# Editing a minibinder against fibroblast growth factor

Our target was fibroblast growth factor from Percomorphaceae: FFAAENHRRGLYVEMHLDGRVTGSDAQSPYSVLQIKSVKPGHVVIKGQTSSMFLCMDDSGNLRGQTIYDEADCSFRELLLADGYTRFLNSQHGVPLSLASRNSPDRHSVPFTRFLPLR

We started from this minibinder: SVAAQIAEIRRRTAALEEAAPQGIDDEAVAETKRLIRAAMRAADPDQKAILRGLYEFLLENFSTNVYPDLDGGPPPDQ

This is the structural model for those sequences.
Amino acid sequence: FFAAENHRRGLYVEMHLDGRVTGSDAQSPYSVLQIKSVKPGHVVIKGQTSSMFLCMDDSGNLRGQTIYDEADCSFRELLLADGYTRFLNSQHGVPLSLASRNSPDRHSVPFTRFLPLR
Amino acid sequence: SVAAQIAEIRRRTAALEEAAPQGIDDEAVAETKRLIRAAMRAADPDQKAILRGLYEFLLENFSTNVYPDLDGGPPPDQ
């Protein structure tokens, strides 16, 4: 599961066993995420290694959790013109975003464009 | 060519529609979605509209409760 933004680099989204969600320059067992359909037009993003759901609160803070919460863990998947996707929270519509931490080249511009690798 | 990619995607979508009463094949849906994403960048505007329409069709029509324990307690993973 790959997040890409701007004119260079992307980060692999990692969901750690303690529920932290981070970006990494390399794939790891924690960056293998699955997108599963839960109802018409809505998906969940689940970590293959951790079996956690990727969830986002209405302030945009990401977390992994083992319990599914329809308010925070369900997204609408939107196909973009370049073949990337965006995910909008199913209820409040806030775009899934990965904060640009330790990647200062863009002044902390968040990553909102994702390429599901499967 | 993009036209050939669209024809393959339509064929896979038709196969998914035919097979859906026996149960939705999540792997086949995901593969078809991947083929659509791969075709988008090279597609012209009319082809992009076709691809986006097929993607939305998959999202709306091949959705199931693939997590039957979503309403239950924590999964037994830890």

Every structure here was computed, and every effect on binding is a prediction drawn from the modelled interface, not a measurement.

## The binder's strand and helices

For the variant combining N65H and Q78H, the predicted strength of binding persisted. Binder Asn65 had grazed target Val38, and histidine only brushed that residue and its neighbours. Position 78 found no lasting partner either way, so the starting design remained our baseline.

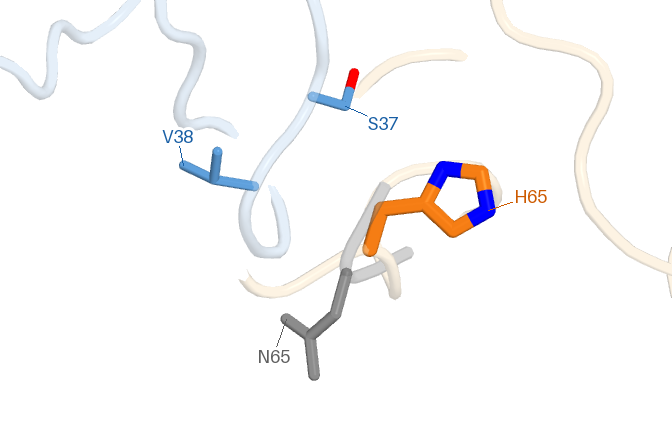
N65H near target Ser37 and Val38, with the old side chain gray, the new one orange and target residues blue. Dashes in these pictures mark polar contacts in a single prediction; the text counts only contacts that most of the models share.

The computed call for Y55H was that binding stayed flat. Tyr55, on the binder's third helix, lay against target Glu77 and Leu79 and hydrogen-bonded to the glutamate. In a shifted pose, histidine touched both without that bond, which suggests the bond was dispensable. Tyrosine stayed.

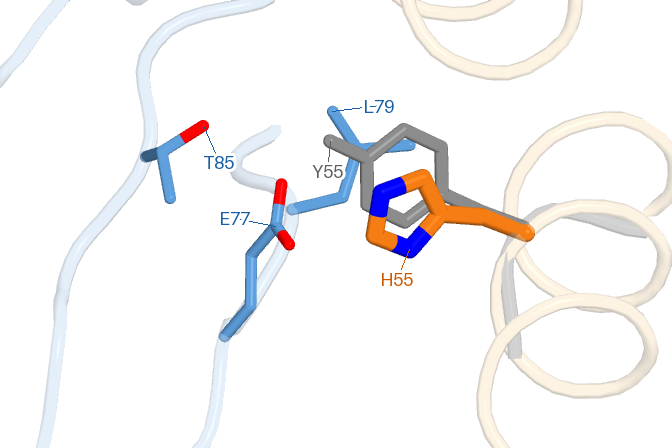
Y55H with target Glu77, Leu79 and Thr85.

With Y55L on the binder, predicted affinity decreased sharply relative to the baseline. The variant could not be placed reliably on the target, leaving us no new contacts to inspect. Leucine is hydrophobic but branched, and perhaps could not stand in for a flat ring against target Glu77 and Leu79.

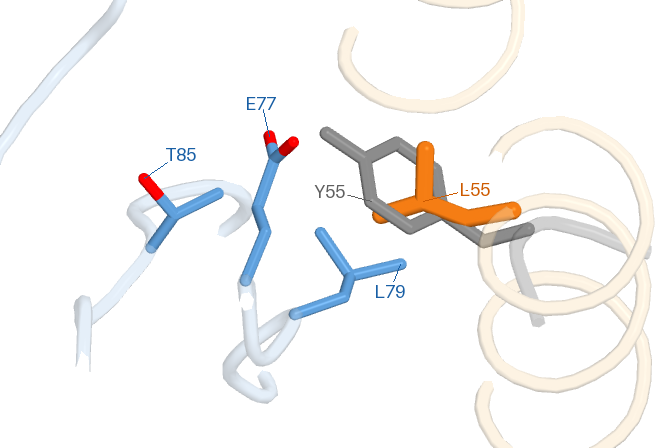
Y55L laid onto the earlier pose, beside target Glu77, Leu79 and Thr85.

Judged against the baseline, I36E with R41W conferred greatly diminished predicted binding. On the binder's second helix, Ile36 had skimmed target Leu79, and Arg41 target Ala81 and Asp82. No trustworthy pose emerged afterwards. A carboxylate beside leucine could be costly, as could trading a positive charge near aspartate for a bulky ring, but we cannot separate the two.

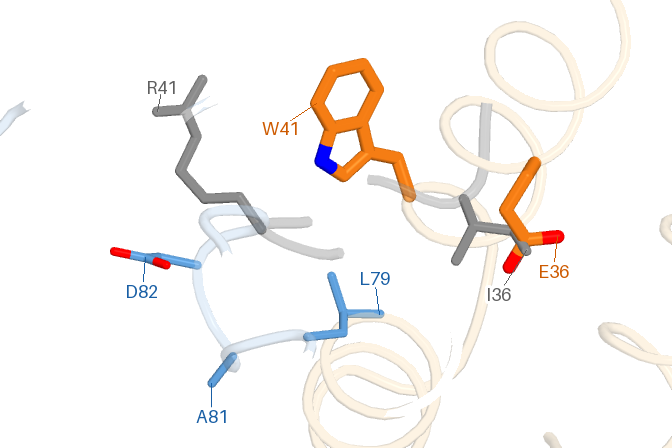
I36E and R41W laid onto the earlier pose, near target Leu79, Ala81 and Asp82.

For L70I, the modelled binding outlook was likely neutral. Leu70, in the binder's strand, had no consistent partner, while isoleucine met target Phe53 in a shifted pose. That hydrophobic contact brought no evident advantage, and leucine stayed.

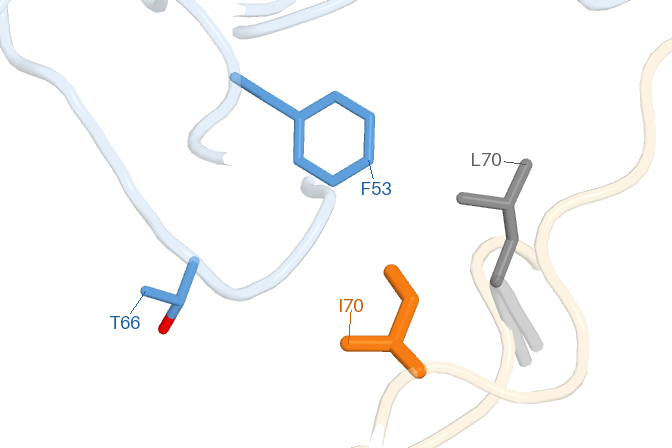
L70I near target Phe53 and Thr66, with the old binder laid onto the new pose.

The Y55E variant showed much poorer predicted binding, and no dependable pose. Glutamate would put a negative charge beside target Glu77 while removing the ring that covered target Leu79. Taken together, the three substitutions suggest that this site preferred an aromatic ring.

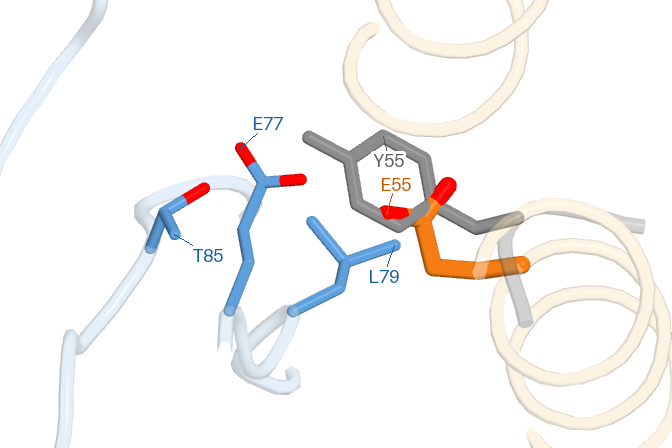
Y55E with target Glu77, Leu79 and Thr85.

## Around target Lys36 to Pro40

For the variant with V66L and G73P, the predicted strength of binding grew, and both edits entered the baseline. The pose moved, yet binder Leu66 rested on target Lys36 just as valine had, and position 73 still lacked a stable contact. Proline may have stiffened its loop, but the contacts did not explain the gain or assign it to either edit.

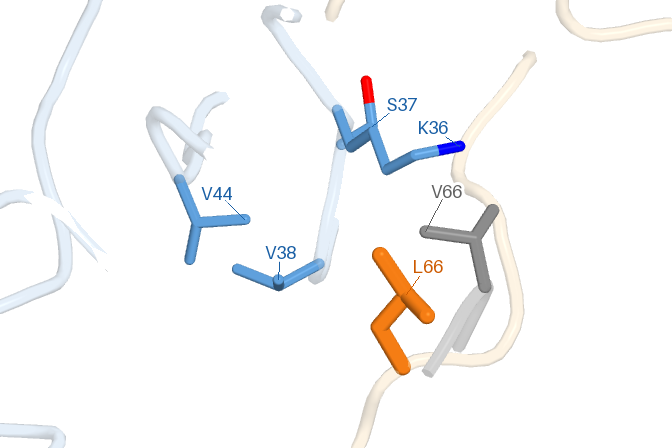
V66L with target Lys36, Ser37, Val38 and Val44.

The computed call for S63W with D69H was that binding went up, and both were carried forward. In the loop before the binder's strand, Ser63 had touched target Lys39 and Pro40; tryptophan covered Ser37 and Val38 as well. Position 69 stayed unengaged. The broad indole ring is the tempting explanation, although neither edit was made alone.

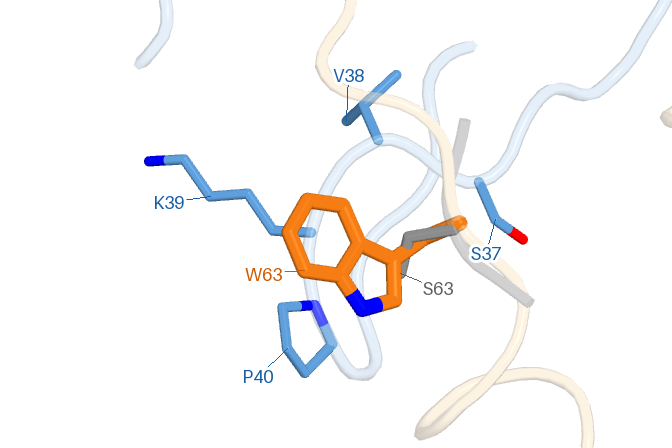
S63W with target Ser37, Val38, Lys39 and Pro40.

With W63P on the binder, predicted affinity fell far below the baseline. Proline kept target Lys39 and Pro40 but gave up Ser37 and Val38, and binder Glu60 also came away from target Pro40. The smaller footprint probably mattered, and proline's restricted backbone may have suited this loop poorly. Tryptophan stayed.

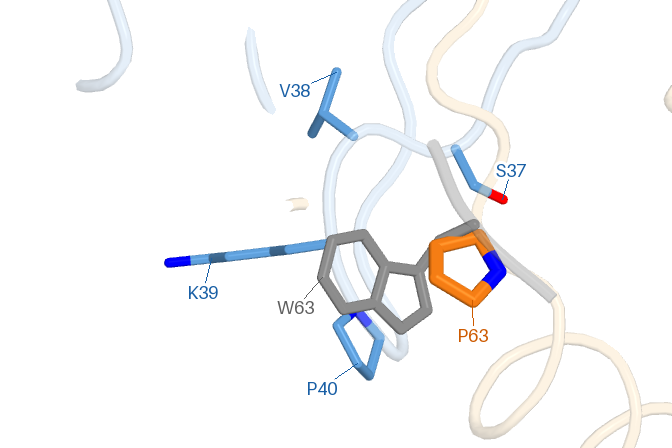
W63P with target Ser37, Val38, Lys39 and Pro40.

## Along the binder's strand and tail

Judged against the baseline, P68V conferred improved predicted binding and was kept. Binder Pro68 had held no steady contact. Valine formed a backbone hydrogen bond with target Leu33 and nestled against target Ile35, Pro116 and Leu117. As the pose shifted, binder Tyr55 reached target Thr85, and binder Thr64 and Asn65 hydrogen-bonded to target Ser37 and Gln34, respectively. Binder Arg37 lost its bond to target Pro116.

Why might one edit reach so far? Proline lacks the amide hydrogen that strands use to pair, whereas valine has one and favors an extended backbone. The edit plausibly let the whole strand settle against the target.

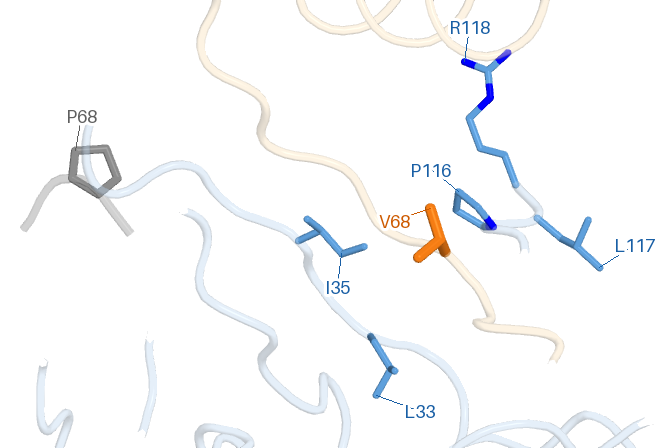
P68V among target Leu33, Ile35, Pro116 and Leu117, with the old binder laid onto the new pose.

For R52Q with L70Y, the modelled binding outlook was strongly negative. Binder Gln52 kept arginine's hydrogen bond to the backbone of target Leu79. Binder Leu70, however, had by now bonded to the backbone of target Val13, its side chain lodged among target Val13, Leu33, Phe87, Phe114 and Pro116. Tyrosine lost all of this, and the pose changed. It was probably too large or polar for that hydrophobic pocket, though R52Q may have contributed.

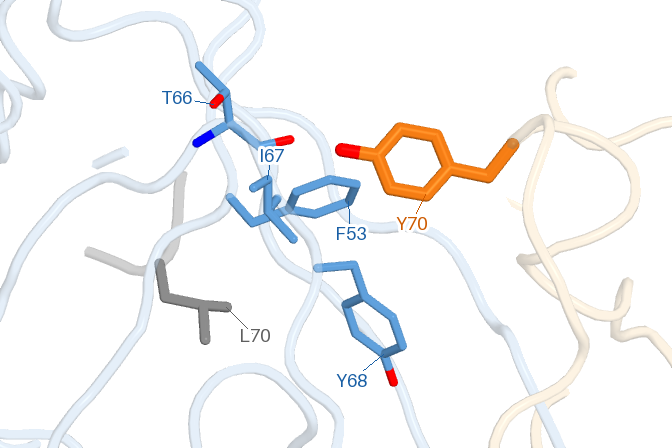
L70Y near target Phe53, Thr66, Ile67 and Tyr68, with the old binder laid onto the new pose.

The variant with H69I and D71S showed essentially unchanged predicted binding and was set aside. Binder His69 now lay against target Tyr12, Gln27, Ser31 and Val32. Isoleucine kept those neighbours and the backbone bond to target Leu117, but dropped the hydrogen bonds to Ser31. Binder Ser71, like aspartate, touched target Tyr12 and Leu117 and paired with the backbone of Leu115. Here the backbone bonds may have mattered more than the polar side chains.

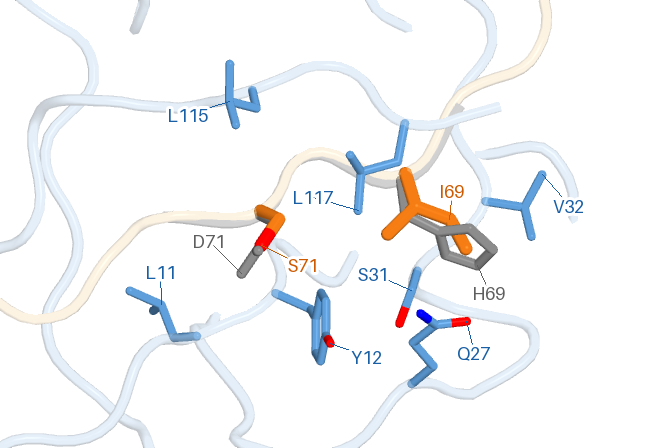
H69I and D71S with target Tyr12, Gln27, Ser31, Val32, Leu115 and Leu117.

For the Q78N variant, the predicted strength of binding held steady. The binder's terminal glutamine had no regular partner, and asparagine made only glancing contact with target His107 and Val109. A loose chain end presumably had little to offer, and the baseline stood.

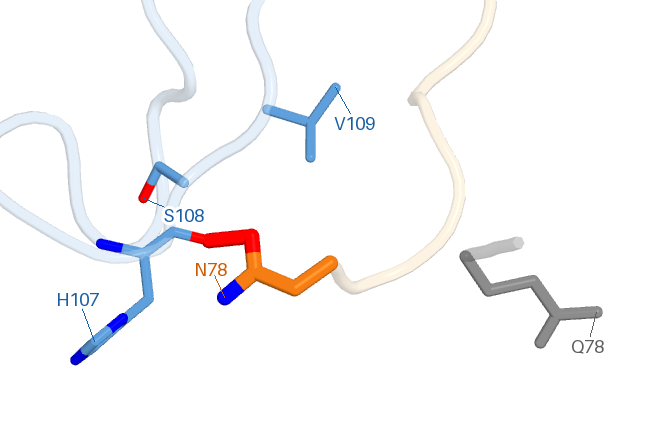
Q78N near target His107, Ser108 and Val109, with the old binder laid onto the new pose.

The computed call for L66Q with D71E was that binding stayed flat. Binder position 66 now held target Ile35 through its backbone, which glutamine could do too. Binder Glu71 kept aspartate's contacts, reached target Gly10 and hydrogen-bonded to target Tyr12. In the binder's tail, Pro73 gained target Phe111 while Pro75 lost target Val109. Neither edit was retained.

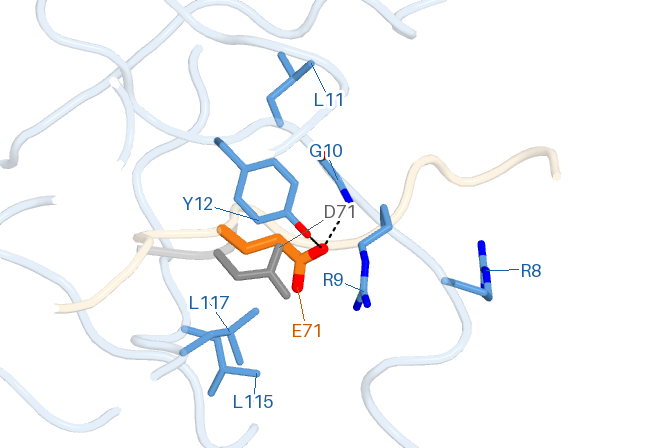
D71E with target Arg9, Gly10, Tyr12, Leu115 and Leu117.

With R41Y and V68P on the binder, predicted affinity decreased relative to the baseline. Binder Tyr41 leaned on target Asp82 but lacked arginine's hydrogen bond to its backbone. Restoring proline at 68 erased the bond to target Leu33 and the surrounding hydrophobic contacts, and the pose moved. That fits our reading of P68V, although the two edits may have shared the cost.

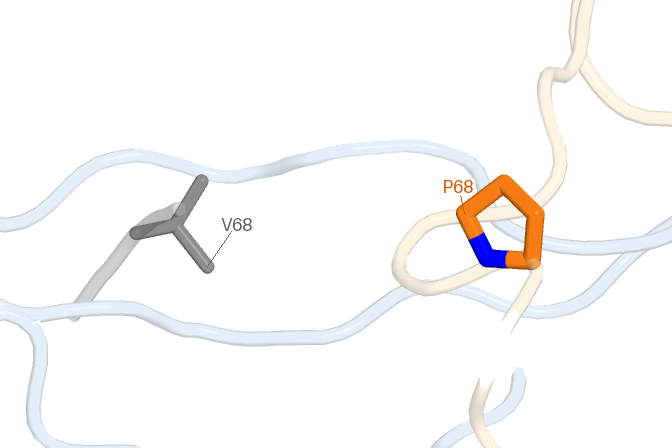
V68P, with the old binder laid onto the new pose and no target residue close enough to draw.

## Near the two ends of the target chain

Judged against the baseline, D71R conferred improved predicted binding and was adopted. Binder Arg71 preserved the contacts with target Tyr12, Leu115 and Leu117 and added Gly10. Binder Pro73 gained target Phe111, while a few other contacts lapsed. But recall that the glutamate variant had made those same gains without benefit, and arginine also sat near the like charge of target Arg9. The contacts left this improvement unexplained.

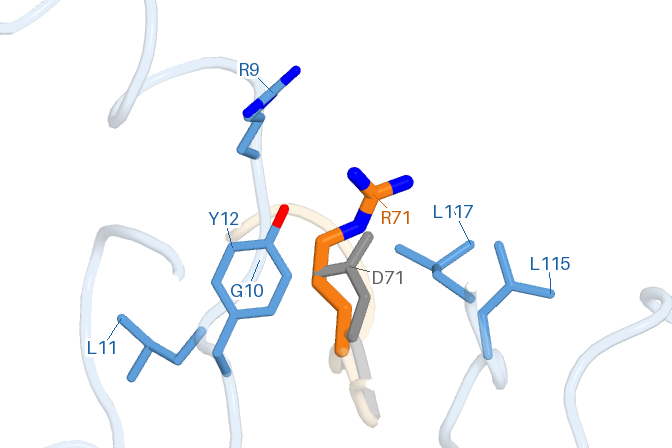
D71R with target Arg9, Gly10, Tyr12, Leu115 and Leu117.

For L59V with G72E, the modelled binding outlook was likely negative. Binder Val59 kept the backbone bond to target Gly41 but no longer reached target Glu77. Binder Glu72 retained glycine's bond to target Leu11 and added contacts with target Gly10, Leu98 and Phe114, while binder Pro73 lost target Phe111. Either the shorter helix side chain or a charge among hydrophobic residues could have hurt, and both edits were dropped.

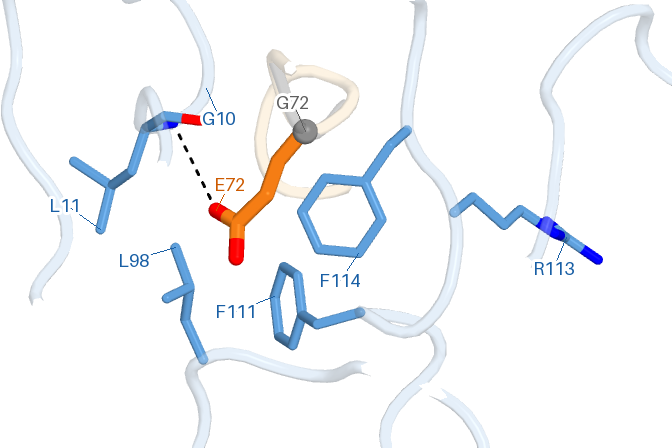
G72E with target Gly10, Leu11, Leu98, Phe111 and Phe114.

The E27D variant showed about the same predicted binding. On the binder's second helix, both glutamate and the shorter aspartate formed a salt bridge with target Arg118, whose flexible side chain could presumably accommodate either. Glutamate stayed.

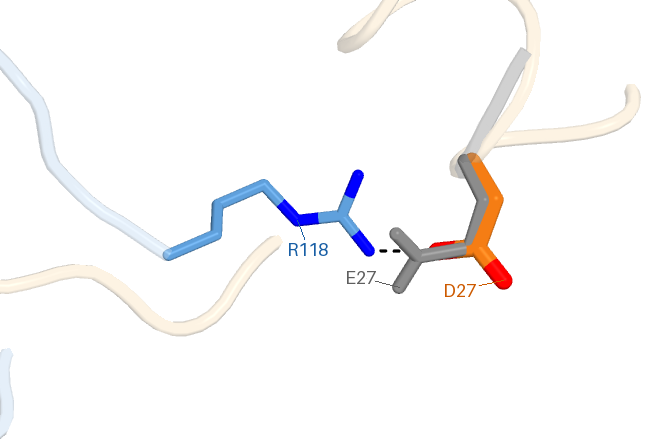
E27D with target Arg118.

## The interface as a whole

The best design carried S63W, V66L, P68V, D69H, D71R and G73P. Its interface was confidently modelled, and it was predicted to bind far better than the starting design.

Its sequence was: SVAAQIAEIRRRTAALEEAAPQGIDDEAVAETKRLIRAAMRAADPDQKAILRGLYEFLLENFWTNLYVHLRGPPPPDQ

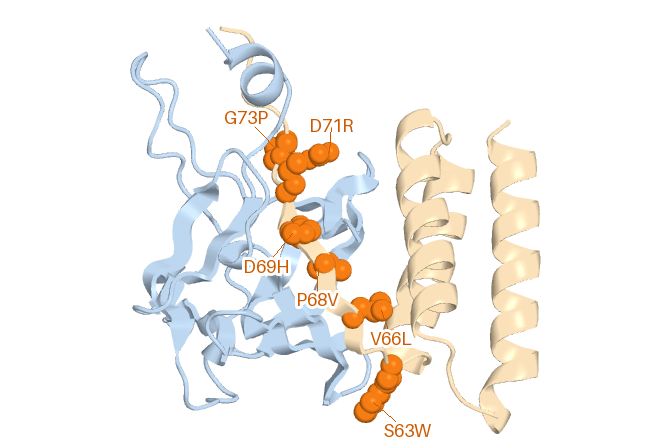
The final complex, with the target pale blue, the binder pale orange and side chains that differ from the start as orange spheres.

So what did this target want? The predictions favored a binder whose strand and flanking residues made backbone hydrogen bonds with target Leu11, Val13, Leu33, Ile35, Ser37, Leu115 and Leu117. They favored a strand-forming valine at binder position 68 and a leucine at 70, seated in the hydrophobic pocket. Positions 66 and 69 appeared more permissive, and arginine did best at 71, for unclear reasons.

Elsewhere on the binder, they favored a broad aromatic at 63 over target Ser37 to Pro40, and a ring at 55 against target Glu77 and Leu79. Either acidic residue served at 27, opposite target Arg118. They argued against proline at 63 or 68 and against leucine or glutamate at 55. Tyrosine at 70 and glutamate at 72 also looked risky, as did I36E, R41W and L59V, though each was seen only alongside another edit.